# Redesigning a minibinder for a DUF3303 protein

The target is a bacterial DUF3303 domain-containing protein.

Target sequence: MDRYLIVSPHTVEECKKAIHQVHALGYITHFDWGCAVGDHTGWAIIEADSEAEALLVVPSFERPKARAVRLKKFSPEEVRGMHAAS

Starting binder: MEELLEELINVWKKGYDLYYDGLYNSKEYKKAIKLEEKILKRLKKLGIITESEIKKIKRNPAYFSDDPKATIEAIIVRAKIFDRLEKRIKEEQ

All structures and changes in binding described here are computed predictions, not measurements.

## Round 1

Pairing Ile75 to Ser with Ala79 to Leu, in binder helix 4, is predicted to be highly unfavorable. In the parent, the best design so far, Ile75 rests against target Tyr27 and His30, and Ala79 against Leu56 and Val57. The variant cannot be placed reliably. Serine may sacrifice hydrophobic packing, or leucine may crowd a tight space.

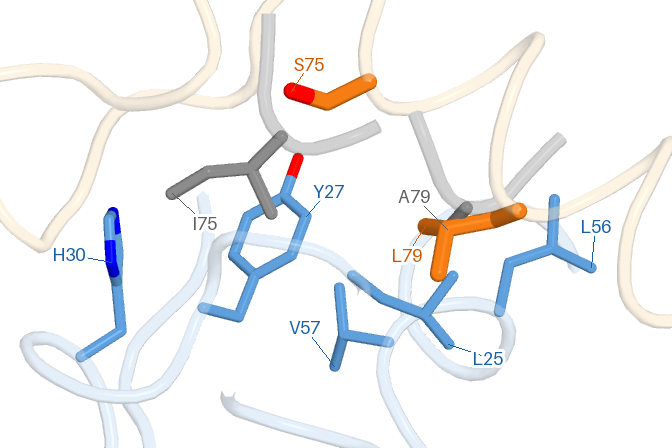
Ile75 to Ser and Ala79 to Leu near target Tyr27, His30, Leu56 and Val57, with old side chains gray, new ones orange and target residues blue. The close-ups each come from a single predicted structure, whose polar contacts are dashed; the description keeps to bonds found in a majority of the models.

## Round 2

Computationally, the binder carrying Asp83 to His binds comparably to the parent, which stays. This helix 4 position trades a salt bridge with target Arg63 for packing against Leu56, suggesting that the charge pair is dispensable.

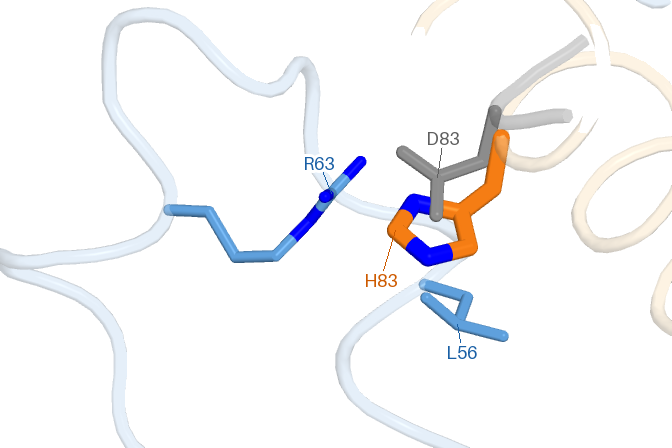
Asp83 to His beside target Leu56 and Arg63.

## Round 3

The prediction for Asp83 to Asn is a neutral change, so aspartate stays. The uncharged amide hydrogen-bonds to target Arg63 and the Leu56 backbone, which may compensate for the missing salt bridge.

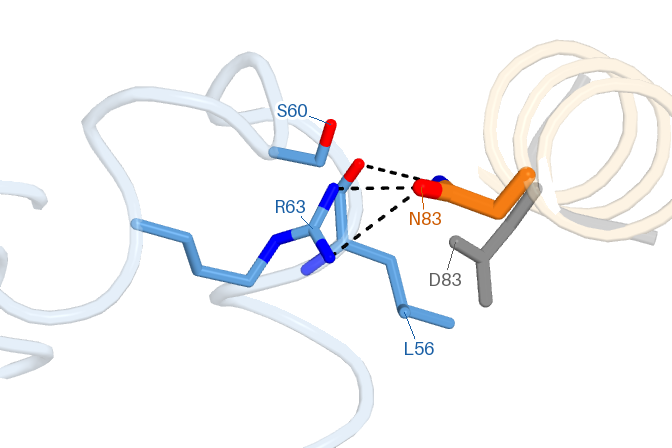
Asp83 to Asn with target Leu56, Ser60 and Arg63.

## Round 4

According to the structural model, Asp17 to Ser in binder helix 1 leaves binding essentially unaffected. Both side chains hydrogen-bond to target His23, so a small hydroxyl appears sufficient, although other contacts rearrange. The parent is kept.

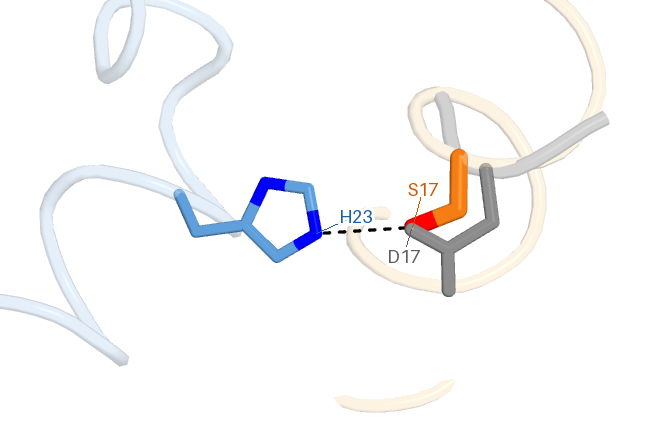
Asp17 to Ser beside target His23.

## Round 5

There is reason to expect that Ala79 to Pro with Lys80 to Arg makes binding weaker. The binder sits differently, and neither position holds a lasting contact. Gone are Ala79's packing against target Leu56 and Val57 and Lys80's salt bridge with target Glu53. Proline may distort helix 4, but its effect is not isolated.

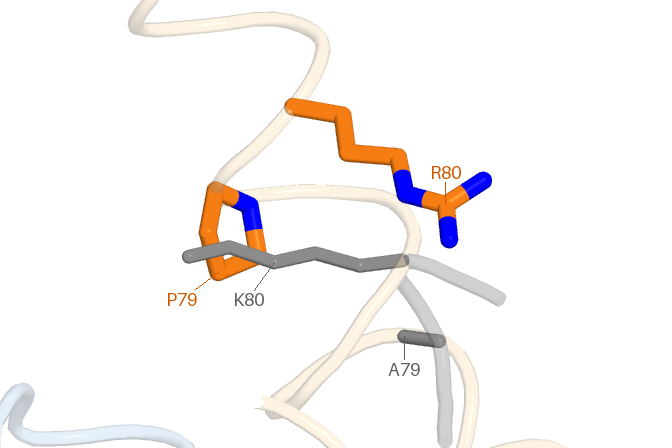
Ala79 to Pro and Lys80 to Arg, with the parent superimposed on the new pose.

## Round 6

For binding to the target, Arg78 to Tyr is predicted to be unfavorable. Arginine reaches from helix 4 to hydrogen-bond with the backbone of target Leu25, whereas tyrosine only grazes that residue. A rigid ring probably cannot reproduce arginine's reach and bonding geometry.

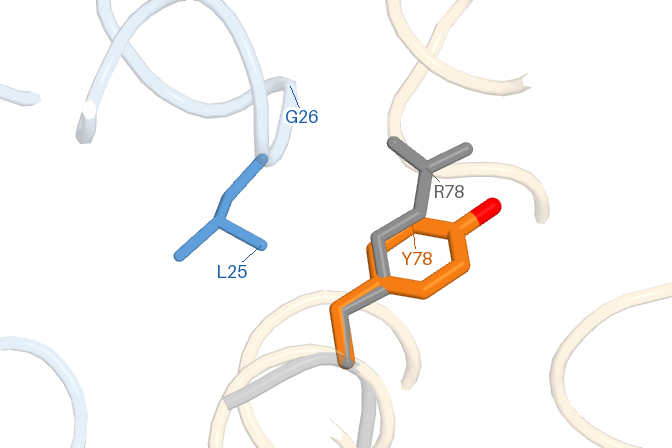
Arg78 to Tyr near target Leu25 and Gly26.

## Round 7

Computationally, the binder carrying Ile75 to Leu and Phe82 to Gly binds far less favorably than the parent. Ile75 had met target Tyr27 and His30, and Phe82 had covered target Gln21 and Leu25; now no dependable arrangement emerges. Glycine removes an aromatic surface and may loosen helix 4, though leucine's different branching could also matter.

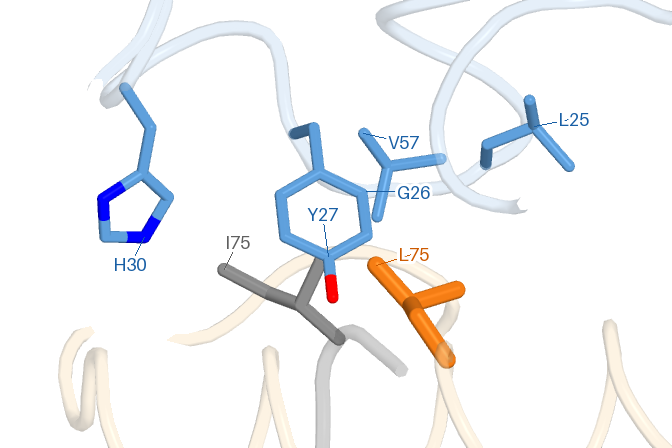
Ile75 to Leu among target Leu25, Tyr27, His30 and Val57.

## Round 8

For Leu5 to Tyr, the predicted result is an improvement, and the variant becomes the parent. Leucine in helix 1 has no persistent target contact, while tyrosine brushes target Gln21. So light a touch hardly explains the gain, which may come from adjustments elsewhere: binder Lys13 gains a hydrogen bond to target His20 and binder Pro68 meets target Glu47, although other contacts lapse.

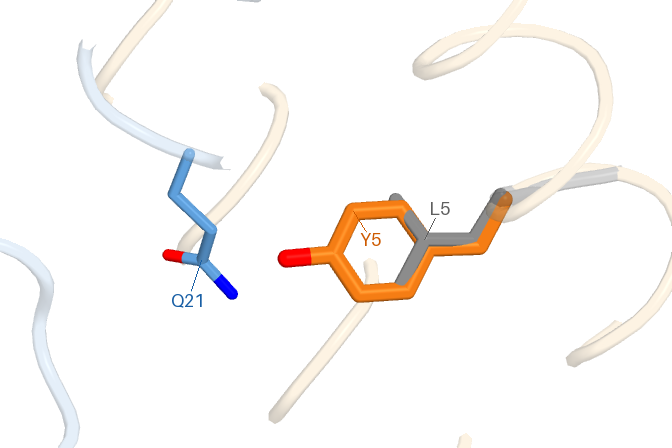
Leu5 to Tyr near target Gln21, with the previous binder superimposed on the new pose.

## Round 9

According to the structural model, Tyr16 to Ile decreases binding. From helix 1, tyrosine spans target His23, Gly26 and Ile28, whereas isoleucine meets His23 and Ala24. The shorter, branched side chain seems unable to cover the same patch.

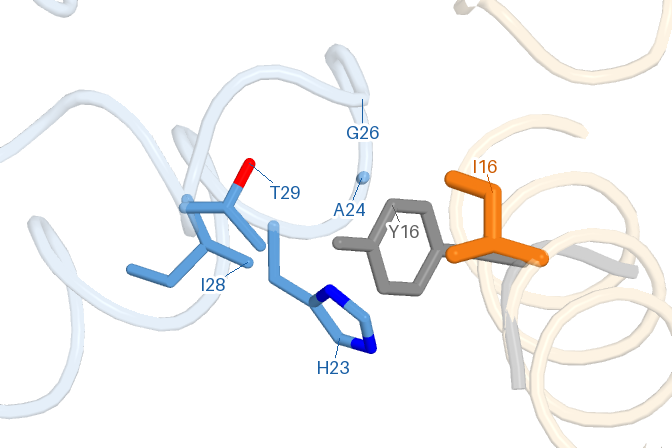
Tyr16 to Ile with target His23, Ala24, Gly26 and Ile28.

## Round 10

Tyr16 to Leu is expected to make binding weaker. Leucine keeps target His23 and Gly26 but, like isoleucine, misses Ile28. Together, these replacements suggest that hydrophobicity alone cannot substitute for tyrosine's long, flat side chain.

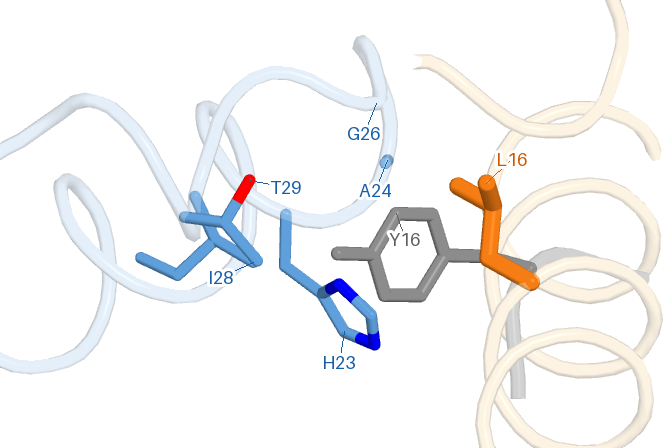
Tyr16 to Leu with target His23, Gly26 and Ile28.

## Round 11

Combining Lys69 to Ala with Asp83 to Glu is predicted to be unfavorable. Alanine, in helix 4, loses lysine's contact with target Met1, while glutamate preserves the salt bridge to target Arg63. The cost could lie in the lost packing or in accommodating a longer acid.

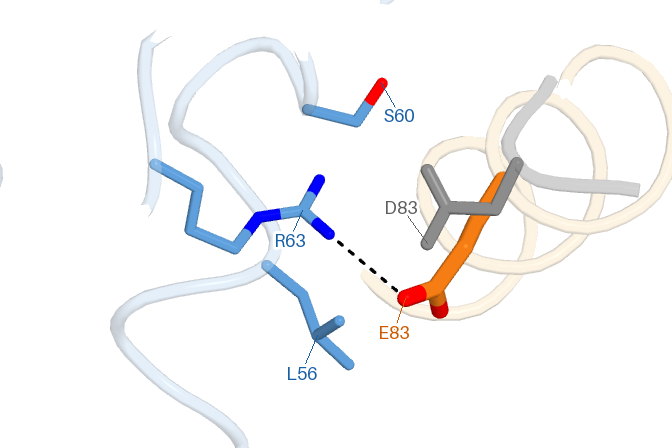
Asp83 to Glu near target Leu56, Ser60 and Arg63.

## Round 12

Computationally, the binder carrying Thr71 to Val and Ile75 to Val binds more favorably than the parent, and both helix 4 replacements carry forward. Val71 reaches target Tyr27, where threonine had no stable contact. Position 75 keeps target Tyr27 and exchanges Val57 for Leu25, while binder Arg78 gains a hydrogen bond to the target's Ala24 backbone. Compact nonpolar groups plausibly suit the Tyr27 ring, but neither valine can be credited alone.

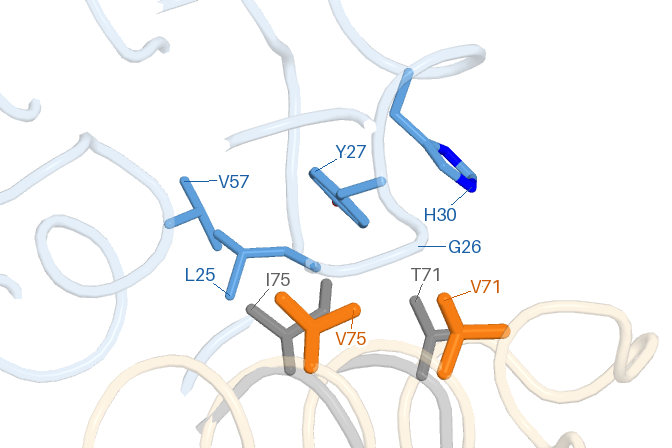
Thr71 to Val and Ile75 to Val around target Leu25, Tyr27, His30 and Val57.

## Round 13

Tyr63 to Phe with Ile76 to Phe amounts to a predicted improvement, giving a new parent. Binder loop position 63 touches target Gly26 with either ring. On helix 4, Phe76 retains target Glu53 and Leu56 and adds Val57. The larger side chain may fill this surface better, although removing the hydroxyl at 63 could also contribute.

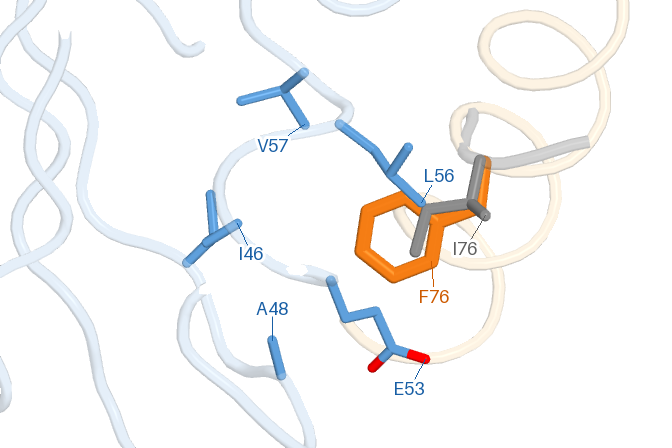
Ile76 to Phe facing target Glu53, Leu56 and Val57.

## Round 14

In the structural model, Lys13 to Met decreases binding. Methionine in helix 1 still lies against target His23 and Ala24, but simple packing replaces the hydrogen bond to His20. Lysine's polar tip therefore seems useful.

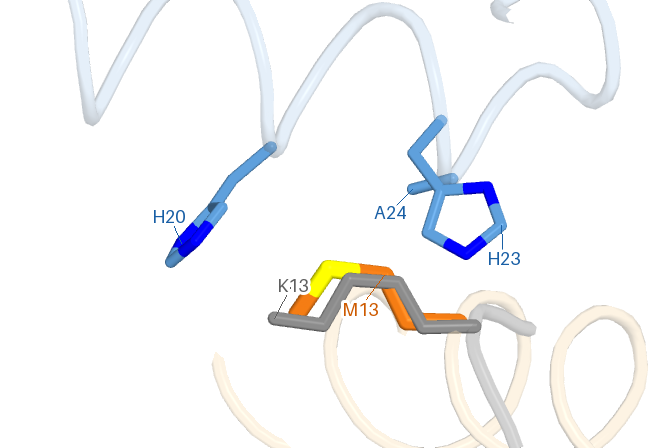
Lys13 to Met beside target His20, His23 and Ala24.

## Round 15

There is reason to expect that Ile72 to Arg with Arg78 to Trp makes binding much weaker. Position 72 in helix 4 leaves target Tyr27 and Ile46 for Met1 and Glu47, forming salt bridges with Asp49 and Glu53. Trp78 still touches target Leu25, and the backbone hydrogen bond moves there from Ala24. New charge pairs apparently cannot offset losing isoleucine's packing, Arg78's geometry, or both.

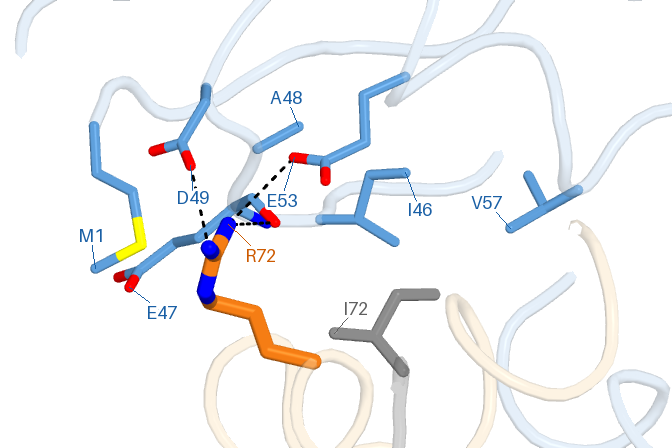
Ile72 to Arg among target Met1, Ile46, Glu47, Asp49 and Glu53.

## Round 16

Phe63 to Leu has essentially no predicted effect on binding, so phenylalanine stays. Both residues rest against target Gly26, suggesting that this binder loop position does not require an aromatic ring.

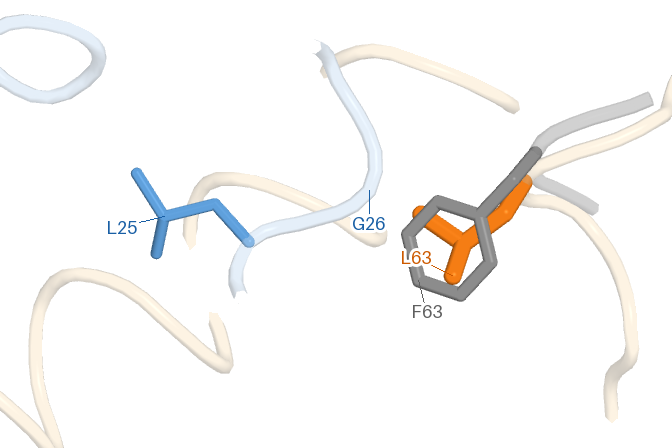
Phe63 to Leu near target Leu25 and Gly26.

## Round 17

Computationally, the binder carrying Phe63 to Tyr and Phe82 to Tyr binds far less favorably than the parent. Position 63 keeps target Gly26, and position 82 keeps target Ala24 and Leu25 while adding a hydrogen bond to the Ala24 backbone. These contacts do not explain the drop. Stripping water from the new hydroxyls may be costly, and binder Trp12 and Lys69 also lose contacts.

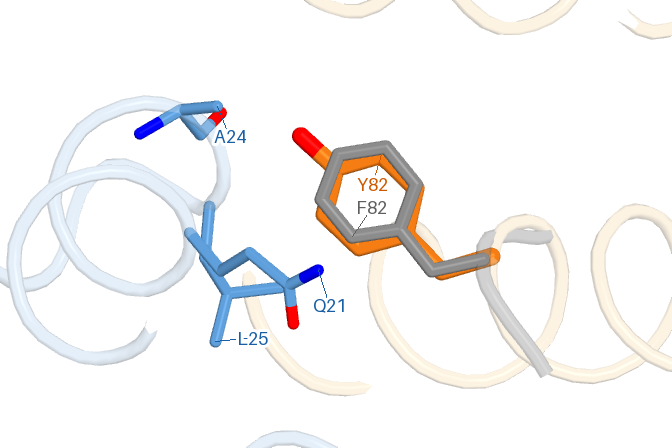
Phe82 to Tyr with target Gln21, Ala24 and Leu25.

## Round 18

The prediction for Arg78 to Lys is a large setback. Arginine bonds to the target's Ala24 backbone and lies against Leu25; lysine maintains neither contact, and the binder shifts. With the charge unchanged, arginine's broad, hydrogen-bonding guanidinium group is probably what matters.

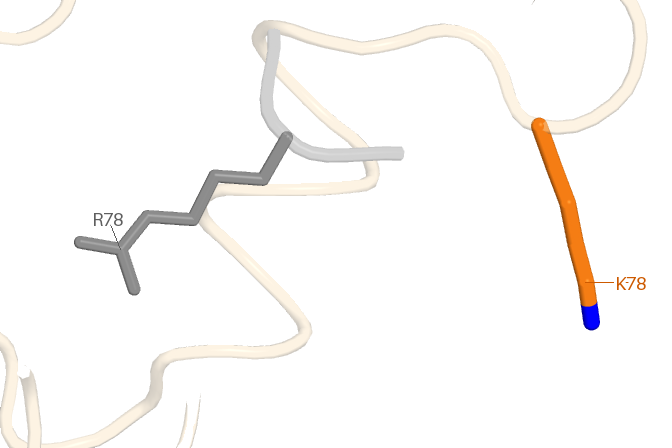
Arg78 to Lys, with the parent superimposed on the new pose.

## The resulting design

The best design comes from round 13 and carries Leu5 to Tyr, Tyr63 to Phe, Thr71 to Val, Ile75 to Val and Ile76 to Phe. It is predicted to bind far better than the starting binder, with a confidently modelled interface.

Final binder: MEELYEELINVWKKGYDLYYDGLYNSKEYKKAIKLEEKILKRLKKLGIITESEIKKIKRNPAFFSDDPKAVIEAVFVRAKIFDRLEKRIKEEQ

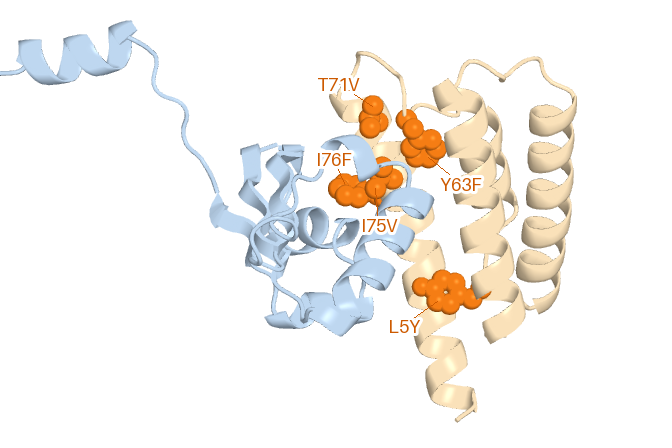
The final complex, with the target pale blue, the binder pale orange and side chains that differ from the start as orange spheres.

## What this target wants from a binder

The predictions favor an interface carried by binder helices 1 and 4. On helix 1, they prefer Tyr5 near target Gln21, Lys13 bonding to target His20, and Tyr16 reaching target Ile28. On helix 4, they favor nonpolar Val71, Ile72 and Val75 around target Tyr27, bulky Phe76 and small Ala79 against target Leu56, and Phe82 over target Ala24 and Leu25, although these preferences rest on paired replacements. Arg78, which bonds to the target backbone, has direct support from single replacements.

Binder position 17 tolerates serine, 63 leucine, and 83 histidine or asparagine. The predictions discourage replacing Arg78, shortening Tyr16 to an aliphatic residue, or removing Lys13's amine. Less certainly, they warn against proline or glycine within helix 4, trimming Lys69, and putting polar groups at its nonpolar contacts, even when a new hydrogen bond or salt bridge forms.